A tyrosine sits on a helix of the target, a bacterial plasmid stabilization protein, in a site that also holds several lysines and arginines and an exposed strand. The starting minibinder pairs its fourth strand with that strand and lays its first helix against the tyrosine. Every structure and outcome here is computed, with no affinity measured.

Target sequence: MNIVLHKDFIKAYKKLRSAQREKFKERRNLFLENPFHPILHNHSLQGRFYGYRSINVAGDLRVIYKMISEDTCLFVTIDTHSNLYQ

Starting binder: MIKVRKEIGGRVIVEVSYEGEGDKLKLEIDIAVPETGRRLSIIVKFKEDVTEEEIEEALKDIEVVLEDLLEDAKLAKEIVEFAREVIKEARQ

Computed backbone of the complex, before any changes:
């Protein structure tokens, strides 16, 4: 499984606190081992994010992603659920 | 279109491409870590009329994120400098 970071993800990642960045790295490693590990709550999205999936990082913090090939996913952003759905 | 590959810091193999994709210019930085077998890629798409200032801003953002994810500021700087060189060559 290869991870591609979108420009929007990069900009959002810079805004995170240090603790959130560390938690992302933990959850990214878990995602690479087992994308559907229960703690990730990996699920498909509806509405404006139709065609994307969400994984949980910490608290309200989510990564939004989609598969772009059989073995490659695109991380498009990382933000709190409240910010993503305003 | 240009695609260049380089081993950096004795730790990673980096491939940078800067090429047209539809009505945009795509920068792709592919980083392979032989020790772990893991890969990390970054994609940024620019308008065809992108300025050097806009490109530099994107490269600085990429450096900050790579420094954190690779846990190596020197490596991140070298990767971004390589990408800058590839872009400069492609824009000639």
């Amino acid at each position: 499984m290869n991870i591609v970071l979108h420009k929007d993800f990069i900009k959002a990642y810079k805004k995170l606190r240090s603790a959130q960045r560390e938690k992302f790295k933990e959850r990214r490693n878990l995602f690479l081992e087992n994308p559907f590990h229960p703690i990730l709550h990996n699920h498909s999205l509806q509405g404006r994010f139709y065609g994307y999936r969400s994984i949980n990082v910490a608290g309200d913090l989510r990564v939004i992603y989609k598969m772009i090939s059989e073995d490659t996913c695109l991380f498009v952003t990382i933000d709190t659920h409240s910010n993503l759905y305003q | 279109m240009i695609k260049v590959r380089k081993e950096i810091g004795g730790r990673v193999i980096v491939e940078v491409s800067y090429e047209g994709e539809g009505d945009k210019l795509k920068l792709e930085i592919d980083i392979a870590v032989p020790e772990t077998g893991r890969r990390l890629s970054i994609i940024v798409k620019f308008k065809e009329d992108v300025t050097e200032e806009e490109i530099e801003e994107a490269l600085k953002d990429i450096e900050v994120v790579l420094e954190d994810l690779l846990e190596d500021a020197k490596l991140a700087k070298e990767i971004v400098e390589f990408a800058r060189e590839v872009i400069k060559e492609a824009r000639q």

## Trial 1: R39Y, D68E

The binder's strand residue R39 rests against target N2. Its helix residue D68 hydrogen-bonds to target Y13 and forms a salt bridge with K25. Would R39Y with D68E tighten or loosen the grip?

Loosen it greatly, the prediction says. No reliable binding arrangement emerges, so we cannot tell which substitution is responsible.

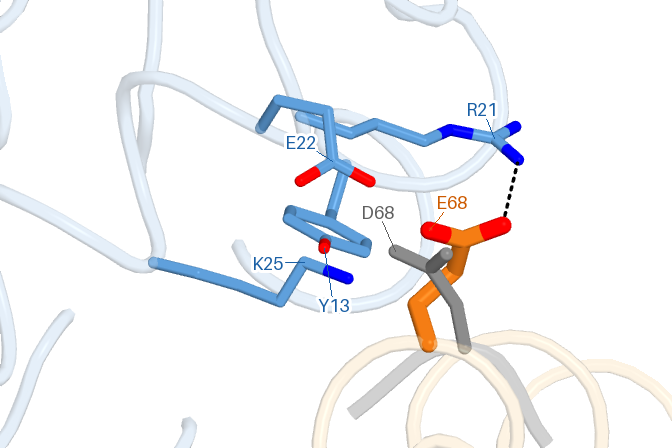
D68E beside target Y13, R21, E22 and K25, with the old side chain gray, the new one orange and target residues blue. Each close-up shows one of several predicted models, with close polar atoms joined by dashes; some don't hold up in repeat predictions, and the text doesn't count them.

## Trial 2: D61W, I62Y

On the binder's helix, D61 forms a salt bridge with target K14, and I62 grazes target I10. Is there any benefit from D61W with I62Y?

None; the pair is a predicted liability. The rings lie against target K14 and I10, but the salt bridge is gone, which may outweigh the added packing.

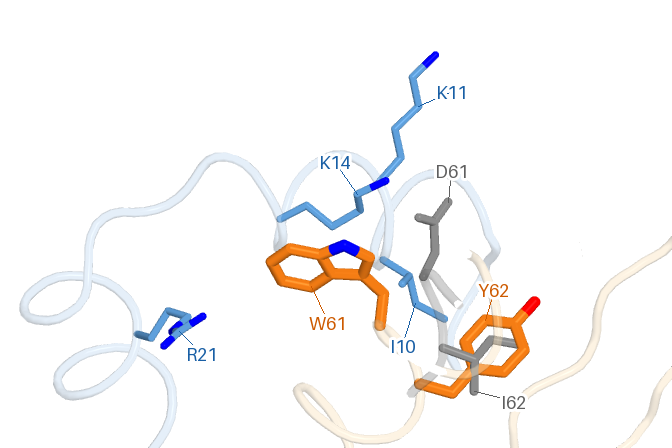
D61W and I62Y with target I10, K11, K14 and R21.

## Trial 3: L40A, S41Y

In the binder's strand, L40 leans on target L5, while S41 touches target V4 and pairs with the backbone of I3 and L5. Rank L40A with S41Y against the starting design: which binds more strongly?

The starting design, by a wide predicted margin. The variant finds no convincing placement, perhaps because alanine leaves a hollow or tyrosine crowds the paired strands.

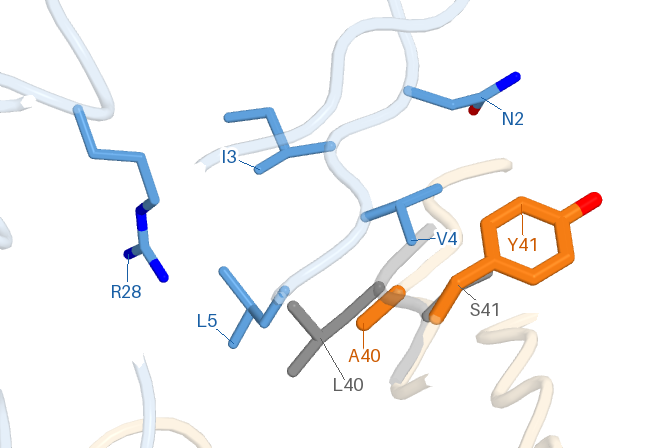
L40A and S41Y near target I3, V4 and L5.

## Trial 4: D61M

Now take binder D61, the salt-bridge partner of target K14, alone. What is the effect of D61M on binding?

Negative, as modelled. Methionine reaches target I10, K11 and K14 but carries no charge. Together with the tryptophan result, this suggests that charge pairing matters more here than extra contact.

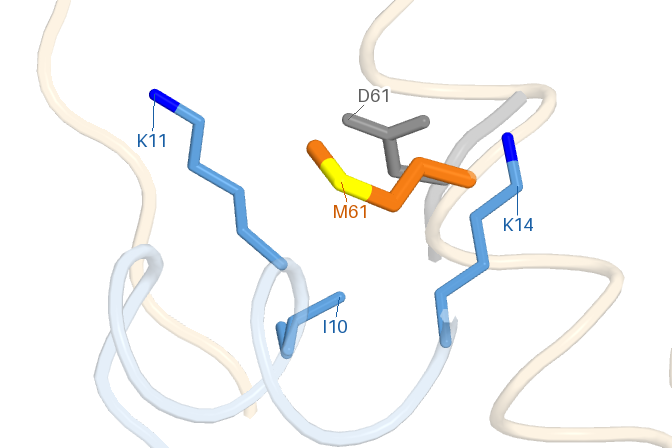
D61M with target I10, K11 and K14.

## Trial 5: I42A, I43V

Binder strand residue I42 presses on target L5 and I10. Its neighbour I43 touches target V4 and bonds to the backbone of L5 and K7. Would I42A with I43V tighten or loosen the grip?

Tighten it, by prediction, making this the best design so far. V43 keeps the same contacts, while A42 only brushes its partners. The contacts do not explain the gain, though less bulk may let the chains settle together.

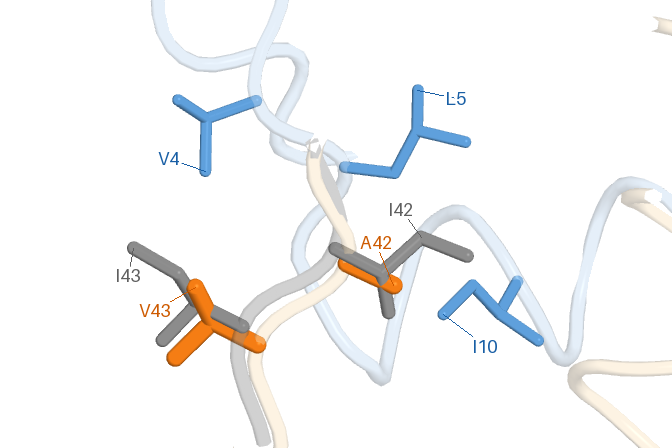
I42A and I43V with target V4, L5 and I10.

## Trial 6: I62T

Binder I62 only skims target I10 from the helix. Does I62T bring any benefit?

No, it is expected to weaken binding. Threonine skims the same residue, so the contacts offer no clear reason.

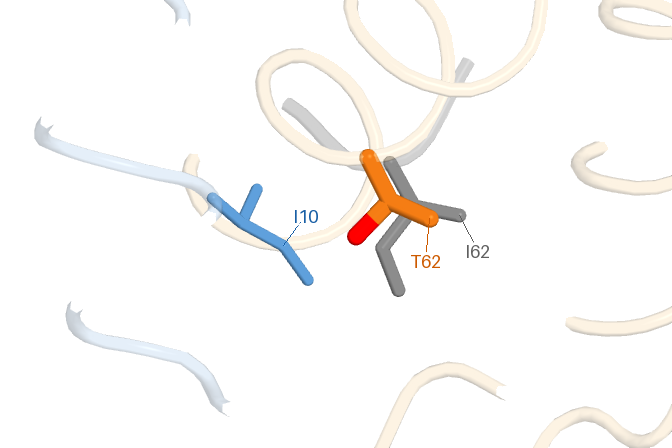
I62T beside target I10.

## Trial 7: A58M

A58, on the binder's helix, makes no lasting contact with the target. Which binds more strongly, A58M or the best design so far?

The variant is predicted to, and it is carried forward. Methionine lies against target K7 and K11, plausibly suiting the hydrocarbon stems of these lysines. Binder R39 also gains backbone hydrogen bonds with target N2 and I3.

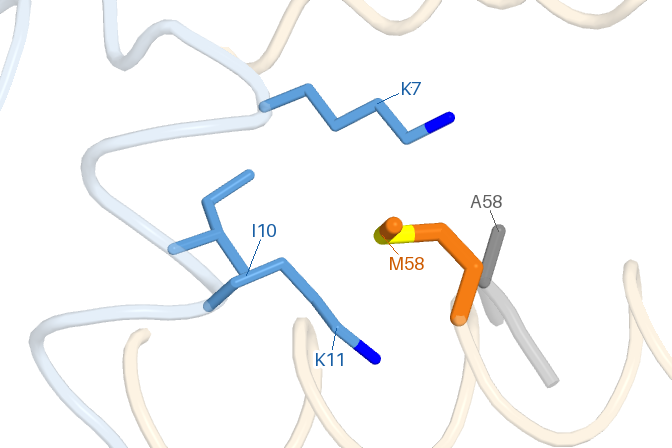
A58M with target K7, I10 and K11.

## Trial 8: D68V

Binder D68 touches target Y13 and hydrogen-bonds to it. What is the effect of D68V?

Negative, by computation. Valine meets target Y13 and K25, but its side chain cannot accept a hydrogen bond, which probably accounts for the loss.

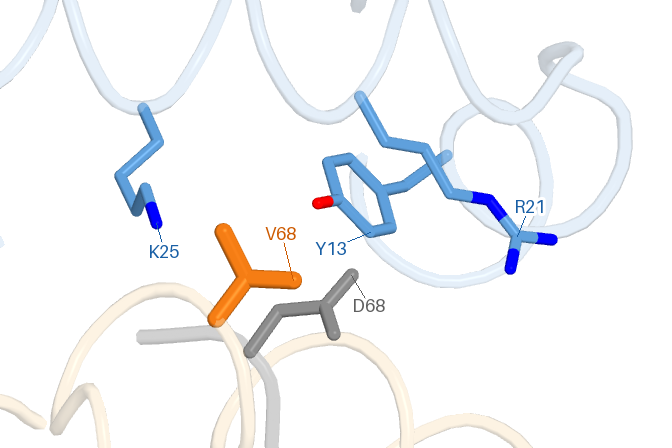
D68V with target Y13, R21 and K25.

## Trial 9: E15D, E35A, R39K, V65A

Binder E15, in the second strand, and E35, in a loop, have no steady target partners. R39 bonds to target N2 and I3, and helix residue V65 rests on target I10 and Y13. Would E15D, E35A, R39K and V65A tighten or loosen the grip?

Tighten it, as modelled, and all four are kept. K39 preserves the bonds, while A65 makes only slight contact. Binder K45 gains a backbone hydrogen bond to target K7, and binder E71 a salt bridge with target R28. The helix may sit more comfortably, but no single substitution can take the credit.

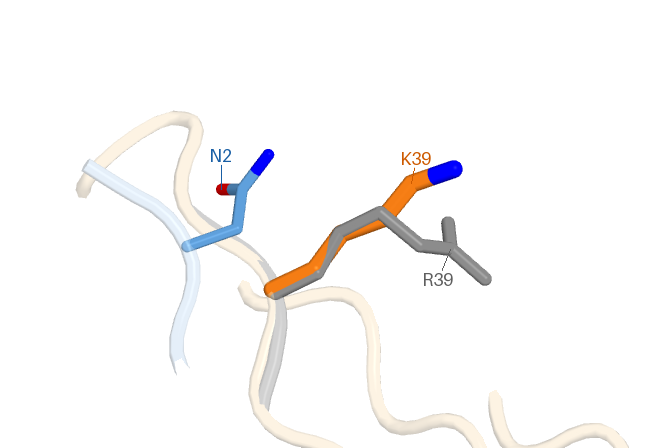
R39K beside target N2.

## Trial 10: L40W, I62N

Binder L40 now nestles against target I3 and L5, and binder I62 against target I10. Any benefit from L40W with I62N?

None; they are a severe predicted liability, leaving no dependable complex. Tryptophan may be too large, and asparagine too polar, for these hydrophobic neighbours.

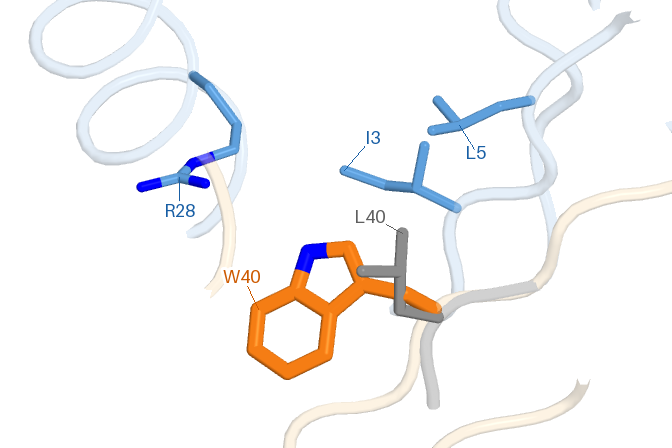
L40W with target I3, L5 and R28.

## Trial 11: I31V, R38F, V43T, V44L

Binder I31, in the third strand, has no regular target contact. Binder R38, V43 and V44 touch target L32, V4 and K7 respectively. Rank I31V, R38F, V43T and V44L together against the best design so far: which is stronger?

The best design so far is predicted to bind far more strongly. F38 adds contacts with target I3 and R28, but T43 loses its packing on target V4 and its backbone bond to L5. Binder K39 and K45 lose backbone bonds too, suggesting that the strand pairing frays.

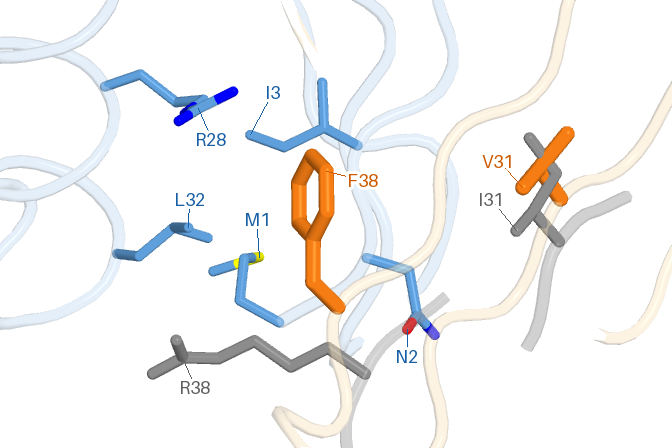
R38F and I31V with target I3, R28 and L32.

## Trial 12: I2V, K39R, V43I, M58A

Binder loop residue I2 has no steady partner, K39 and V43 pair with the target strand, and M58 covers target K7 and K11. What is the effect of I2V, K39R, V43I and M58A?

Negative, and strongly so in the prediction. A58 reaches neither lysine, and R39 lacks the backbone bonds. Losing methionine is a likely contributor, since adding it alone helps.

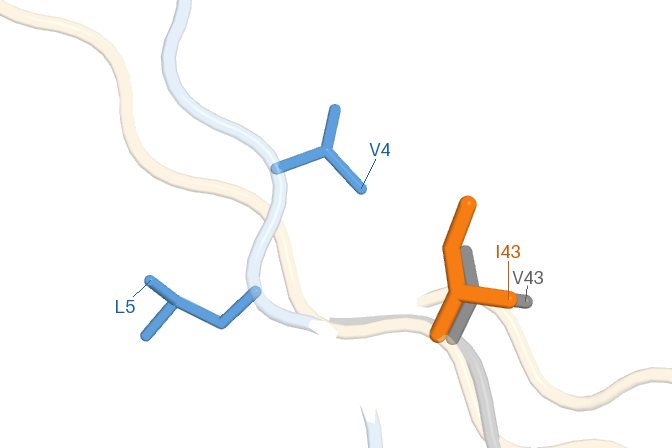
V43I with target V4 and L5.

## Trial 13: L40K, V44I, V64F, D68N

The binder's L40 and V44 lie along target I3, L5 and K7. Its V64 touches target Y13 and K14, and its D68 bonds to target Y13 and R21. Would L40K, V44I, V64F and D68N tighten or loosen the grip?

Loosen it sharply, by prediction, with no trustworthy placement left. A charge in the hydrophobic patch and a lost salt bridge are both plausible causes.

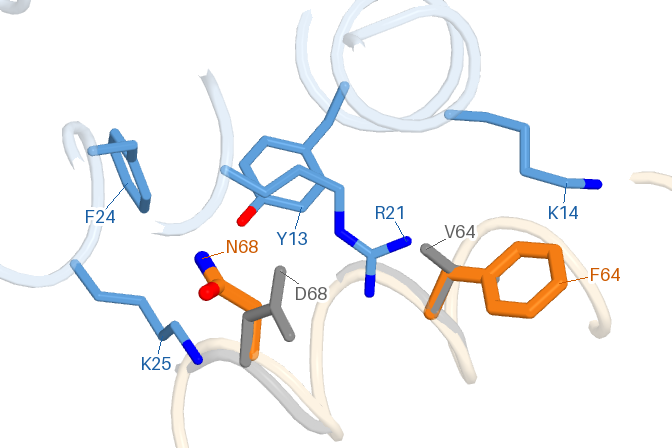
D68N and V64F, laid onto the earlier design's pose, near target Y13, K14, R21 and K25.

## Trial 14: R11K, K39R, M58A, A65V

Binder R11, in the second strand, has no lasting target contact, and A65 grazes target L5 and Y13. Binder K39 bonds to target N2 and I3, and M58 meets target K7 and K11. Any benefit from R11K, K39R, M58A and A65V?

None; the computed loss is large. V65 regains target I10 and Y13, but the methionine contacts and the backbone bonds at position 39 vanish. Trial 12 shares K39R and M58A, which casts suspicion on one or both.

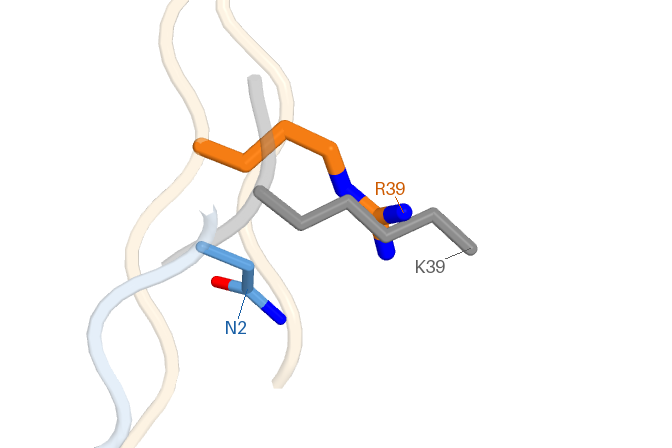
K39R beside target N2.

## Trial 15: S41V

Binder S41 touches target V4 and pairs with I3 and L5. Which binds more strongly, S41V or the best design so far?

Neither; they look equivalent in the prediction, and serine stays. Valine keeps the same contacts, presumably because the hydrogen bonds belong to the backbone.

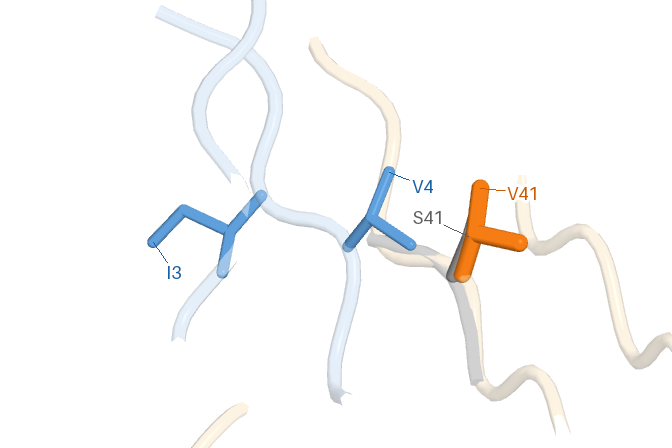
S41V with target I3 and V4.

## Trial 16: L40Y, M58Q, V64E, L69R

Binder L40 meets target I3 and L5. Along the binder's helix, M58 touches target K7 and K11, V64 target Y13 and K14, and L69 target F24 and R28. What is the effect of L40Y, M58Q, V64E and L69R?

Negative, with a large predicted loss and no credible complex. Making several hydrophobic contacts more polar at once is probably too costly, and arginine may also repel target R28.

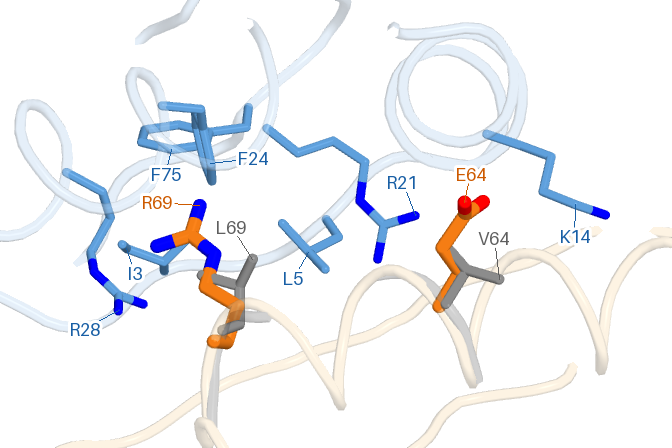
L69R and V64E, laid onto the earlier design's pose, near target K14, R21, F24 and R28.

## Trial 17: D68I, E71L

Binder D68 hydrogen-bonds to target Y13 and pairs with the charge of R21, while binder loop residue E71 pairs with target R28. Would D68I with E71L tighten or loosen the grip?

Loosen it greatly, as modelled, leaving no reliable arrangement. Stripping two acids from a surface facing so many positive charges is the likely reason.

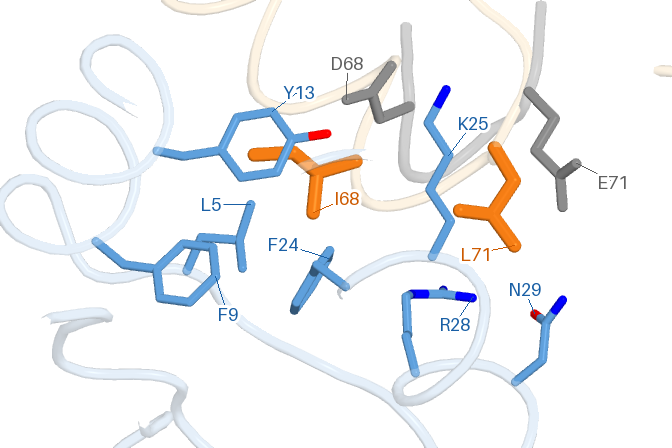
D68I and E71L near target Y13, F24, K25 and R28.

## What the target wants

The overall best design comes from trial 9 and is predicted to bind far better than the start. It carries E15D, E35A, R39K, I42A, I43V, A58M and V65A.

Final binder: MIKVRKEIGGRVIVDVSYEGEGDKLKLEIDIAVPATGRKLSAVVKFKEDVTEEEIEEMLKDIEVALEDLLEDAKLAKEIVEFAREVIKEARQ

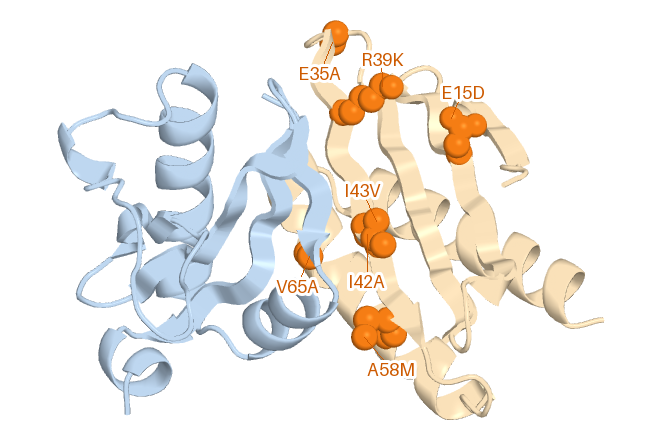
The final complex, with the target pale blue, the binder pale orange and side chains that differ from the start as orange spheres.

The predictions favor a binder strand whose backbone, from positions 39 to 45, bonds along target N2 to K7. Leucine at 40 covers target I3 and L5, and every variant replacing it fares far worse, though always alongside other substitutions. Position 41 accepts serine or valine. Alanine at 42 and 65, lysine at 39 and valine at 43 are favored in combination, with their separate contributions unknown.

On the binder's helix, the predictions favor methionine at 58 against target K7 and K11, and isoleucine over threonine at 62, with hydrophobic V64 and L69 retained. They favor aspartate at 61 for target K14 and at 68 for target Y13 and R21, and less certainly glutamate at 71 for target R28. They argue against trading those acids for hydrophobic side chains, or adding contact at the expense of the strand pairing.